Q: The target is the PAS domain S-box protein from Sulfurimonas.

Target sequence: MEHDNHFEFSANSSKDGIWSYDILKQEFNLSKEWKKRLGFAQDEKLGYFDYLGLIPDENRFDHHNAMHDVLENHSGELEYVHFTIQYPLITKSGEELEIEDIGNIFFNDDKKPVKIAGFHRDITNR

Starting minibinder: MSEEKKKYLDYLDRLEEKFKKENGGSDPVLEEIFRKFKQAIKDGDDELAFDYYKMLLKRLKELQ

Folding the sequences together gives this model.
Amino acid sequence: MEHDNHFEFSANSSKDGIWSYDILKQEFNLSKEWKKRLGFAQDEKLGYFDYLGLIPDENRFDHHNAMHDVLENHSGELEYVHFTIQYPLITKSGEELEIEDIGNIFFNDDKKPVKIAGFHRDITNR
Amino acid sequence: MSEEKKKYLDYLDRLEEKFKKENGGSDPVLEEIFRKFKQAIKDGDDELAFDYYKMLLKRLKELQ
Repeated sequence: MEHDNHFEFSANSSKDGIWSYDILKQEFNLSKEWKKRLGFAQDEKLGYFDYLGLIPDENRFDHHNAMHDVLENHSGELEYVHFTIQYPLITKSGEELEIEDIGNIFFNDDKKPVKIAGFHRDITNR
Repeated sequence: MSEEKKKYLDYLDRLEEKFKKENGGSDPVLEEIFRKFKQAIKDGDDELAFDYYKMLLKRLKELQ
């Protein structure tokens, strides 16, 4: 009973990093704990393209292709597209993580992306 | 400029070189997109950078 799924669920949720990127306002936000996990000071400014710099070179092209596919799957009937993509990430301290990135890309009336929001899930050691 | 941003910009340079080799030379459209994307990143203009990011991703796919 004391070792049931409730305890495991709580532990897993602590690994998730809520993030958002308001492209028009140029605001890239990570949850406090996730930013710390990646090796950044809380007052350190981090941009979306700074974050992409943490993806190893050999994996960035696959990430670009996945991102392209997500952006092209916009049906035009919805103002957002849902995505799930996976990629490795190397933190500033050199820790290697495997990230499941789950979220939505939001579009304006001209089909231009204006916001991305979701979570980074650490799936390393599964 | 952050270390992470430098890594990404350096990666973009290498990616452009890879495509030139694979396609037997420069593609003028892709070359201009890379130039403007890198400059927008350096300028900290995220809206413009993301416009060129989307254009870059599309052009790279077209050339594969």

A: All structures and outcomes here are computed, with nothing measured in a lab.

Q: What happens to affinity when K58R is introduced into the binder's helix 3?

A: Predicted affinity holds steady. Lysine lies against target H68, whereas arginine forms a salt bridge with target E72. Binder K61 loses its bridge to target D69, perhaps cancelling the gain. The starting design stays.

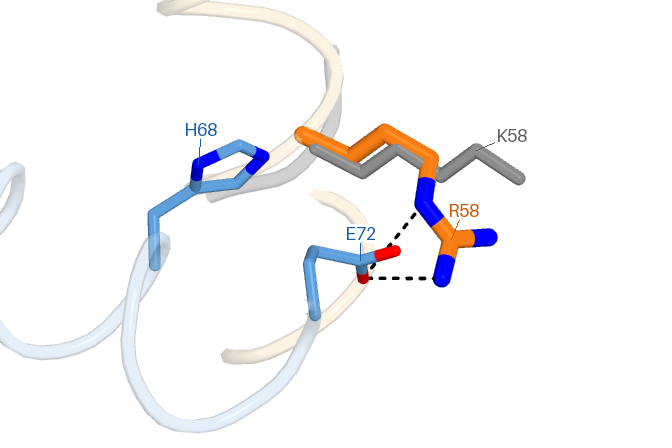
K58R near target H68 and E72, with the old side chain gray, the new one orange and target residues blue. In every panel, a dashed line is a polar contact in that particular model; some don't hold up in repeat predictions, and the text doesn't count them.

Q: Is N23T, in a binder loop, going to bind the target worse?

A: No, about equally, the prediction says. Neither residue keeps a contact with the target. Binder K5 gains a salt bridge with target D50, but the mutation is not kept.

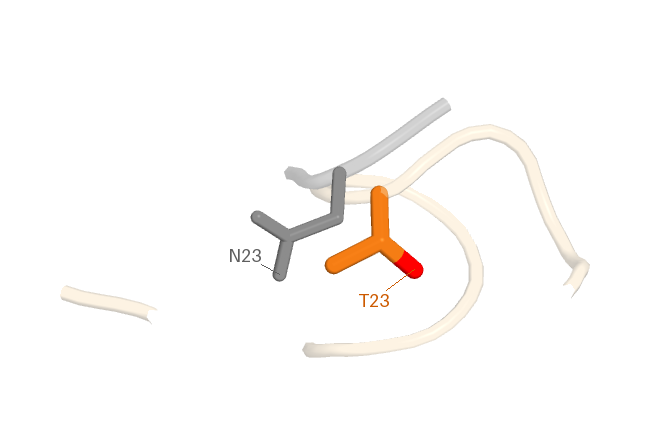
N23T, with no target residue close enough to show.

Q: Does E4Q, early in helix 1, strengthen or weaken the complex?

A: It is predicted to do neither, and is set aside. Glutamate touches target F40, D50, L54 and K92, while glutamine keeps only F40 and D50. The negative charge seems dispensable.

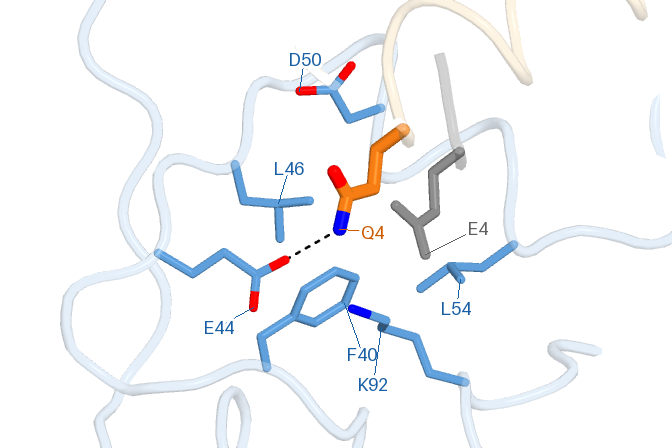
E4Q with target F40, D50, L54 and K92.

Q: After Y8R, in helix 1, does the binder bind more or less avidly?

A: Far less avidly, by prediction, so tyrosine stays. Its ring rests against target F49, L52, R60 and H64. The variant cannot be placed reliably, so its contacts are unknown, but a positive charge probably sits badly among hydrophobic side chains and beside R60.

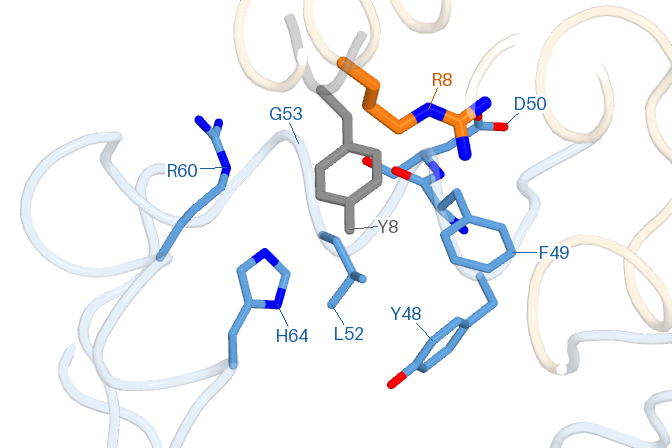
Y8R, overlaid on the earlier pose, with target F49, L52, R60 and H64.

Q: What does Y8V do to affinity?

A: Computed affinity holds steady, and the mutation is not adopted. Valine keeps target L52 and R60, and the binder shifts, bringing its Y11 and L12 against target F61 as its L15 leaves. This suggests the site can do without a ring if the replacement is nonpolar.

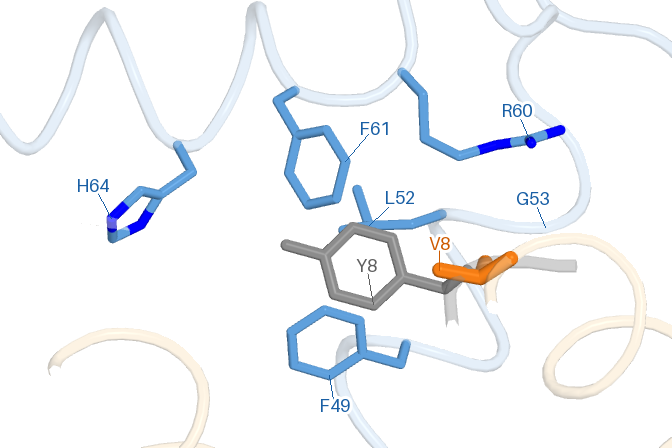
Y8V with target F49, L52, R60 and H64.

Q: Is the E4P variant going to bind worse?

A: No, it is predicted to bind better, and becomes the best design so far. Proline keeps target F40, L54 and K92 and trades D50 for G53. Binder Y8 gains a hydrogen bond to target H64, and binder D46 gains one to the backbone of target Y48. Proline suits a helix's first turn, and its compact ring may fit this patch better than a flexible chain.

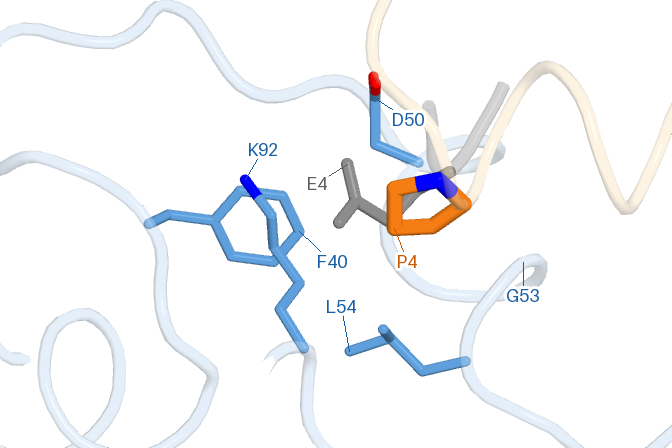
E4P with target F40, D50, G53, L54 and K92.

Q: Does adding K5R, next to that proline, strengthen or weaken the complex?

A: Neither, in the prediction. Both positive side chains lie against target D50 and form a salt bridge with it, so they look interchangeable. Lysine stays.

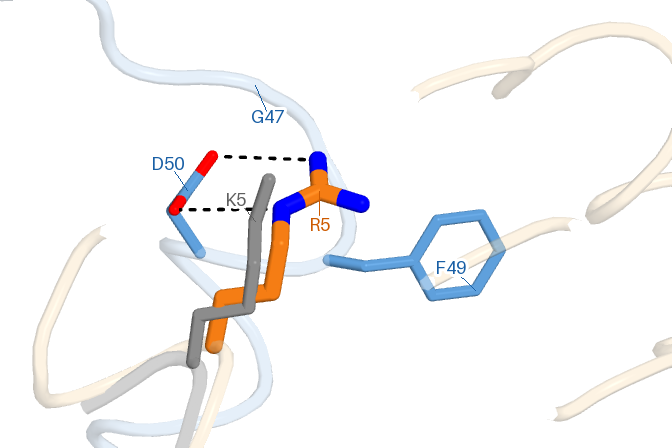
K5R with target G47, F49 and D50.

Q: After Y53K, in helix 3, is binding more or less avid?

A: Less avid, the prediction suggests, so it is dropped. Tyrosine packs against target F49, while lysine meets target H64 instead. Binder D46 and F50 also lose contacts with target Y48. A flexible, charged chain is probably a poor substitute for a ring beside F49.

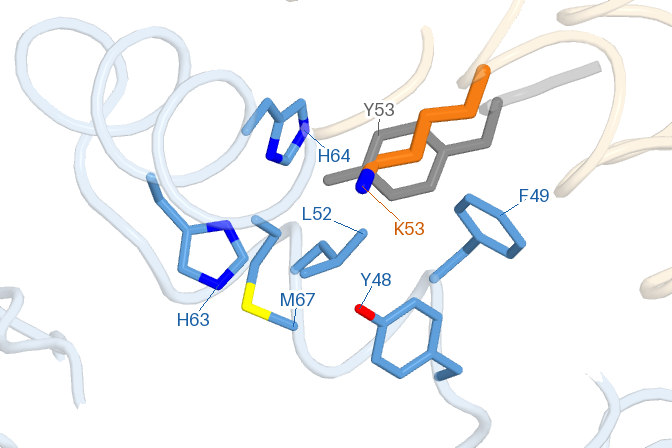
Y53K with target Y48, F49 and H64.

Q: What happens to affinity with I41L, in helix 2?

A: Predicted affinity rises, making E4P/I41L the best design so far. Both residues touch target F49, and binder Y8 actually loses target F49 and L52. Leucine may fit the ring or the helix better, but the contacts do not explain the gain.

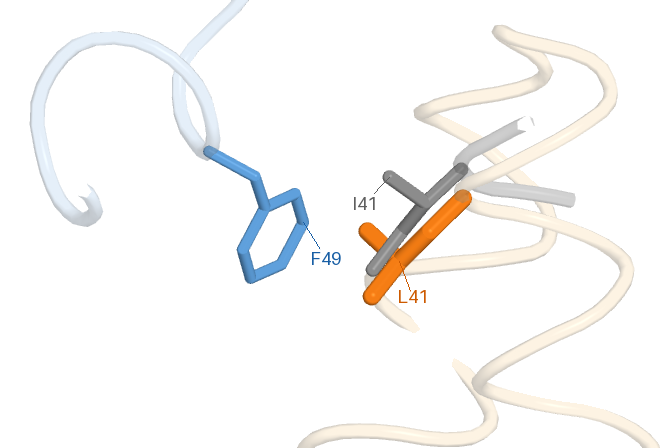
I41L with target F49.

Q: Is L30G, also in helix 2, going to bind worse?

A: No, better, according to the prediction, and it joins the best design so far. Neither residue has a lasting target contact. Elsewhere, binder E47 gains target Q26 and binder F50 gains target Y21, while binder Y11 loses a hydrogen bond to the backbone of target F61. Removing the side chain may let the helices settle differently, though the cause is unclear.

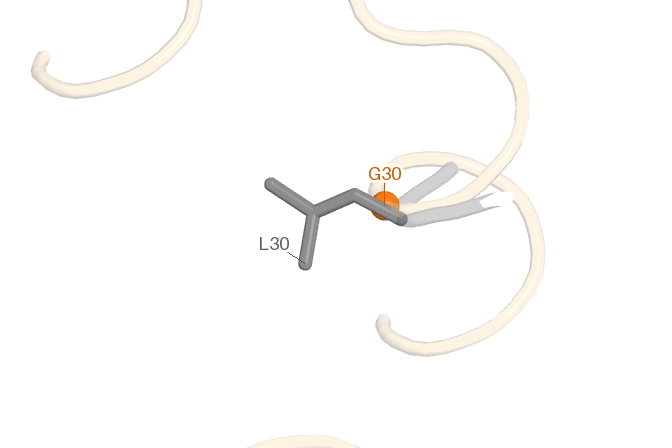
L30G, with no target residue within drawing range.

Q: Does D51Q, in helix 3, strengthen or weaken the complex?

A: It does neither, as modelled, and is not kept. Aspartate forms a salt bridge with target K112, whereas glutamine has no stable contact. Binder E47 loses its bridge to K112 too, so these pairings appear to contribute little.

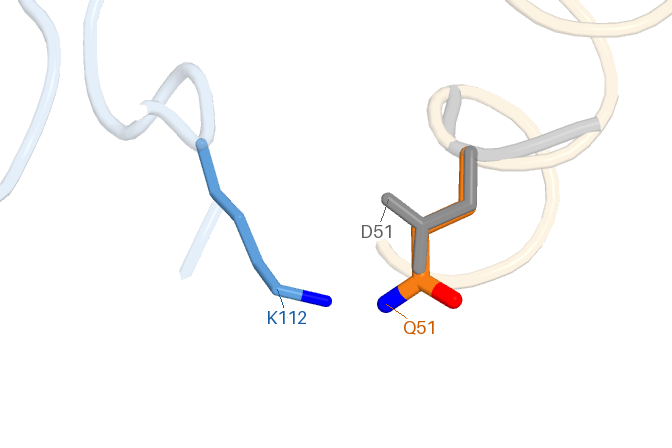
D51Q with target K112.

Q: With K58R on the best design so far, is binding more or less avid?

A: Apparently neither; predicted binding looks unchanged. Again, contact with target H68 gives way to a salt bridge with target E72. Target L71 passes from binder K54 to binder F50. Lysine remains.

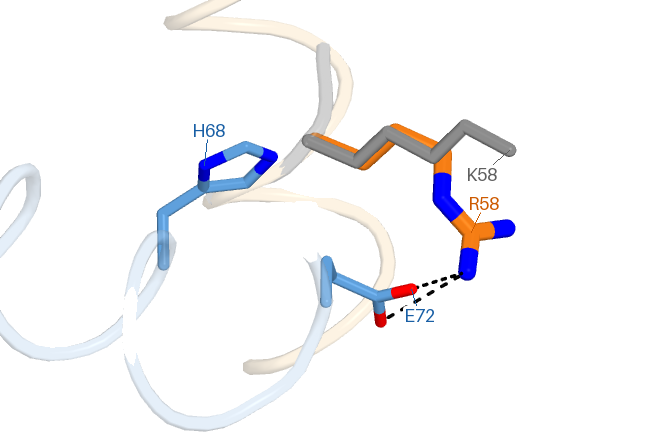
K58R with target H68 and E72.

Q: What happens to affinity when E47A is introduced into helix 3?

A: It is expected to hold steady, so glutamate stays. Alanine still touches target I23 and Q26 but gives up L24 and the salt bridge with K112, another sign that this bridge is optional.

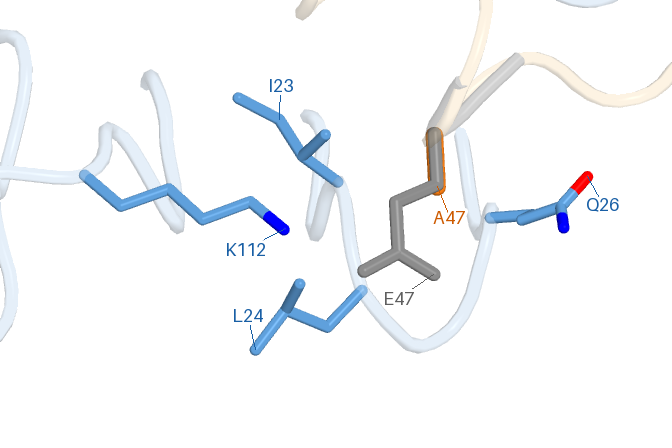
E47A with target I23, L24, Q26 and K112.

Q: Is the P4D variant going to bind worse?

A: Yes, far worse by prediction, and proline stays. Aspartate leaves target G53 and L54 for D50 and K92. It forms a salt bridge with K92 but comes near the negative target E44. Glutamate and glutamine fared alike here, so charge alone is an unlikely explanation. Losing proline's fit and holding the charge on a shorter chain may both matter.

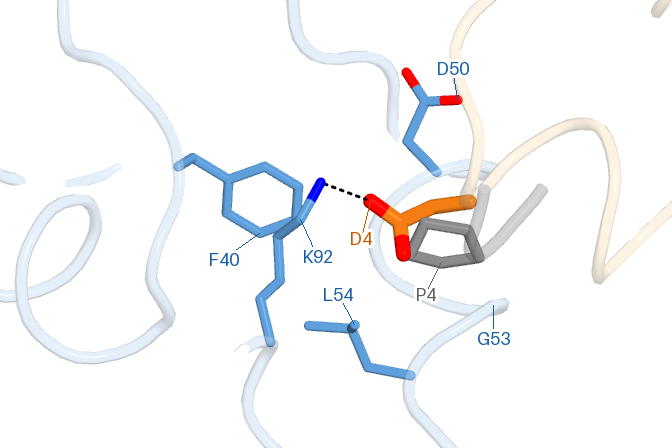
P4D with target D50, G53, L54 and K92.

Q: Does K7A, in helix 1, strengthen or weaken the complex?

A: Neither, as computed. Lysine only grazes target D57, and alanine just brushes D57 and R60, so there is probably little to lose. The mutation is not carried forward.

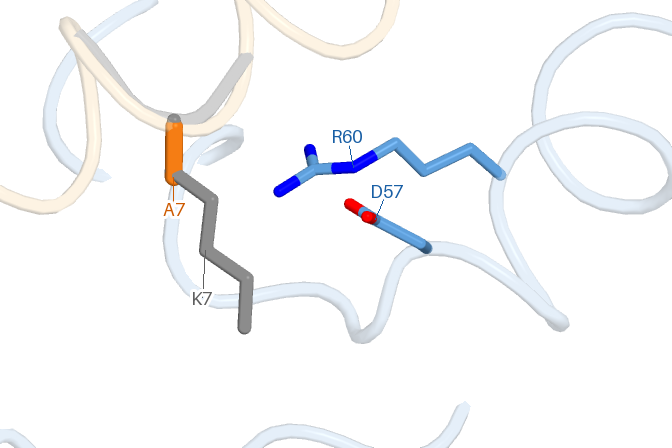
K7A with target D57 and R60.

Q: After E31A, in helix 2, does the binder bind more or less avidly?

A: Binding looks unchanged in the prediction. Neither side chain engages the target consistently, and glutamate is retained.

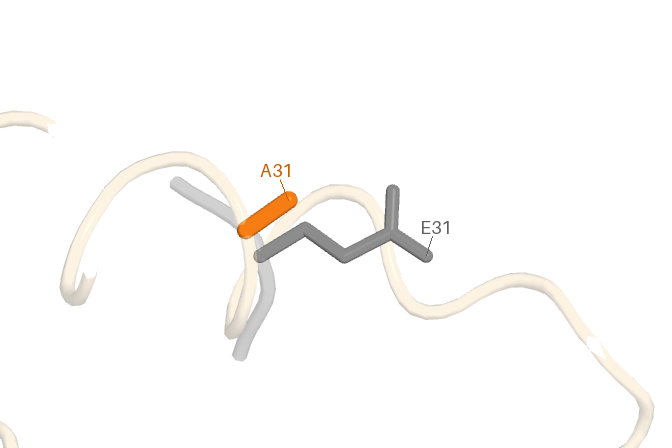
E31A, with no target residue near enough to draw.

Q: What does K20R, in helix 1, do to affinity?

A: Predicted affinity stays level. The charge is preserved and neither residue holds a target contact, so the design remains as it was.

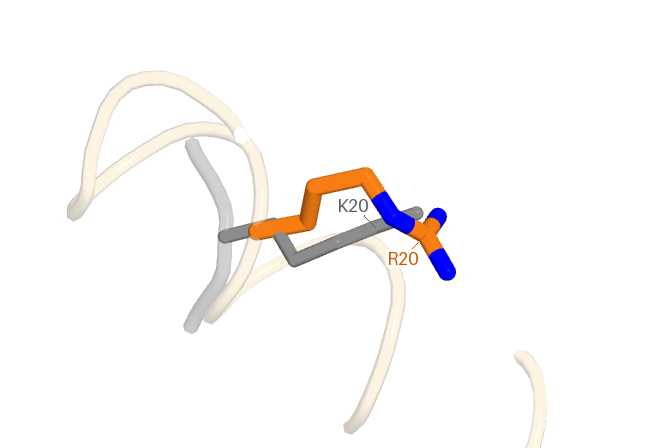
K20R, with no target residue close enough to appear.

Q: Which design is best overall?

A: E4P/L30G/I41L, which is predicted to bind far better than the starting design, with a confidently modelled interface.

Final sequence: MSEPKKKYLDYLDRLEEKFKKENGGSDPVGEEIFRKFKQALKDGDDELAFDYYKMLLKRLKELQ

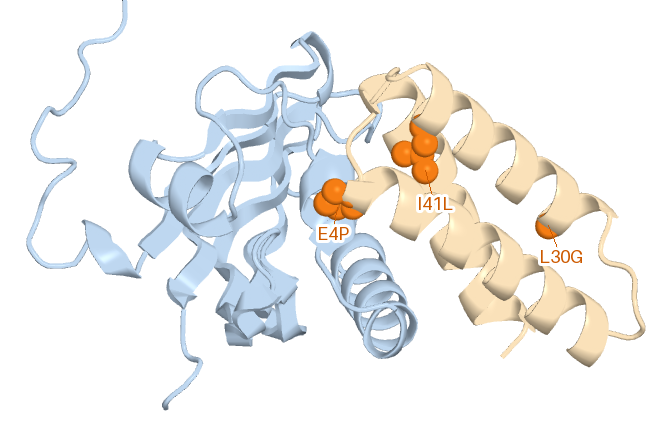
The final complex, with the target pale blue, the binder pale orange and the side chains at E4P, L30G and I41L as orange spheres.

Q: What does this target want from a binder?

A: The predictions favor hydrophobic packing around target F49, supplied by binder F37, L41, A49, F50 and Y53. Leucine beats isoleucine at binder position 41, and tyrosine beats lysine at 53. Binder F50 also reaches target Y21, I23, Y48, P113 and I116, while binder L57 meets target H64, M67 and H68, although neither is tested by mutation.

In helix 1, they favor proline at position 4, against target G53 and L54, and tyrosine or valine at 8, beside target R60. Glycine at binder position 30 helps too, apparently indirectly.

Salt bridges look less decisive: losing those to target K112 or gaining one to target E72 leaves predicted binding about the same. The mutations to avoid put charge at packing positions in the binder: aspartate at 4, arginine at 8 and lysine at 53.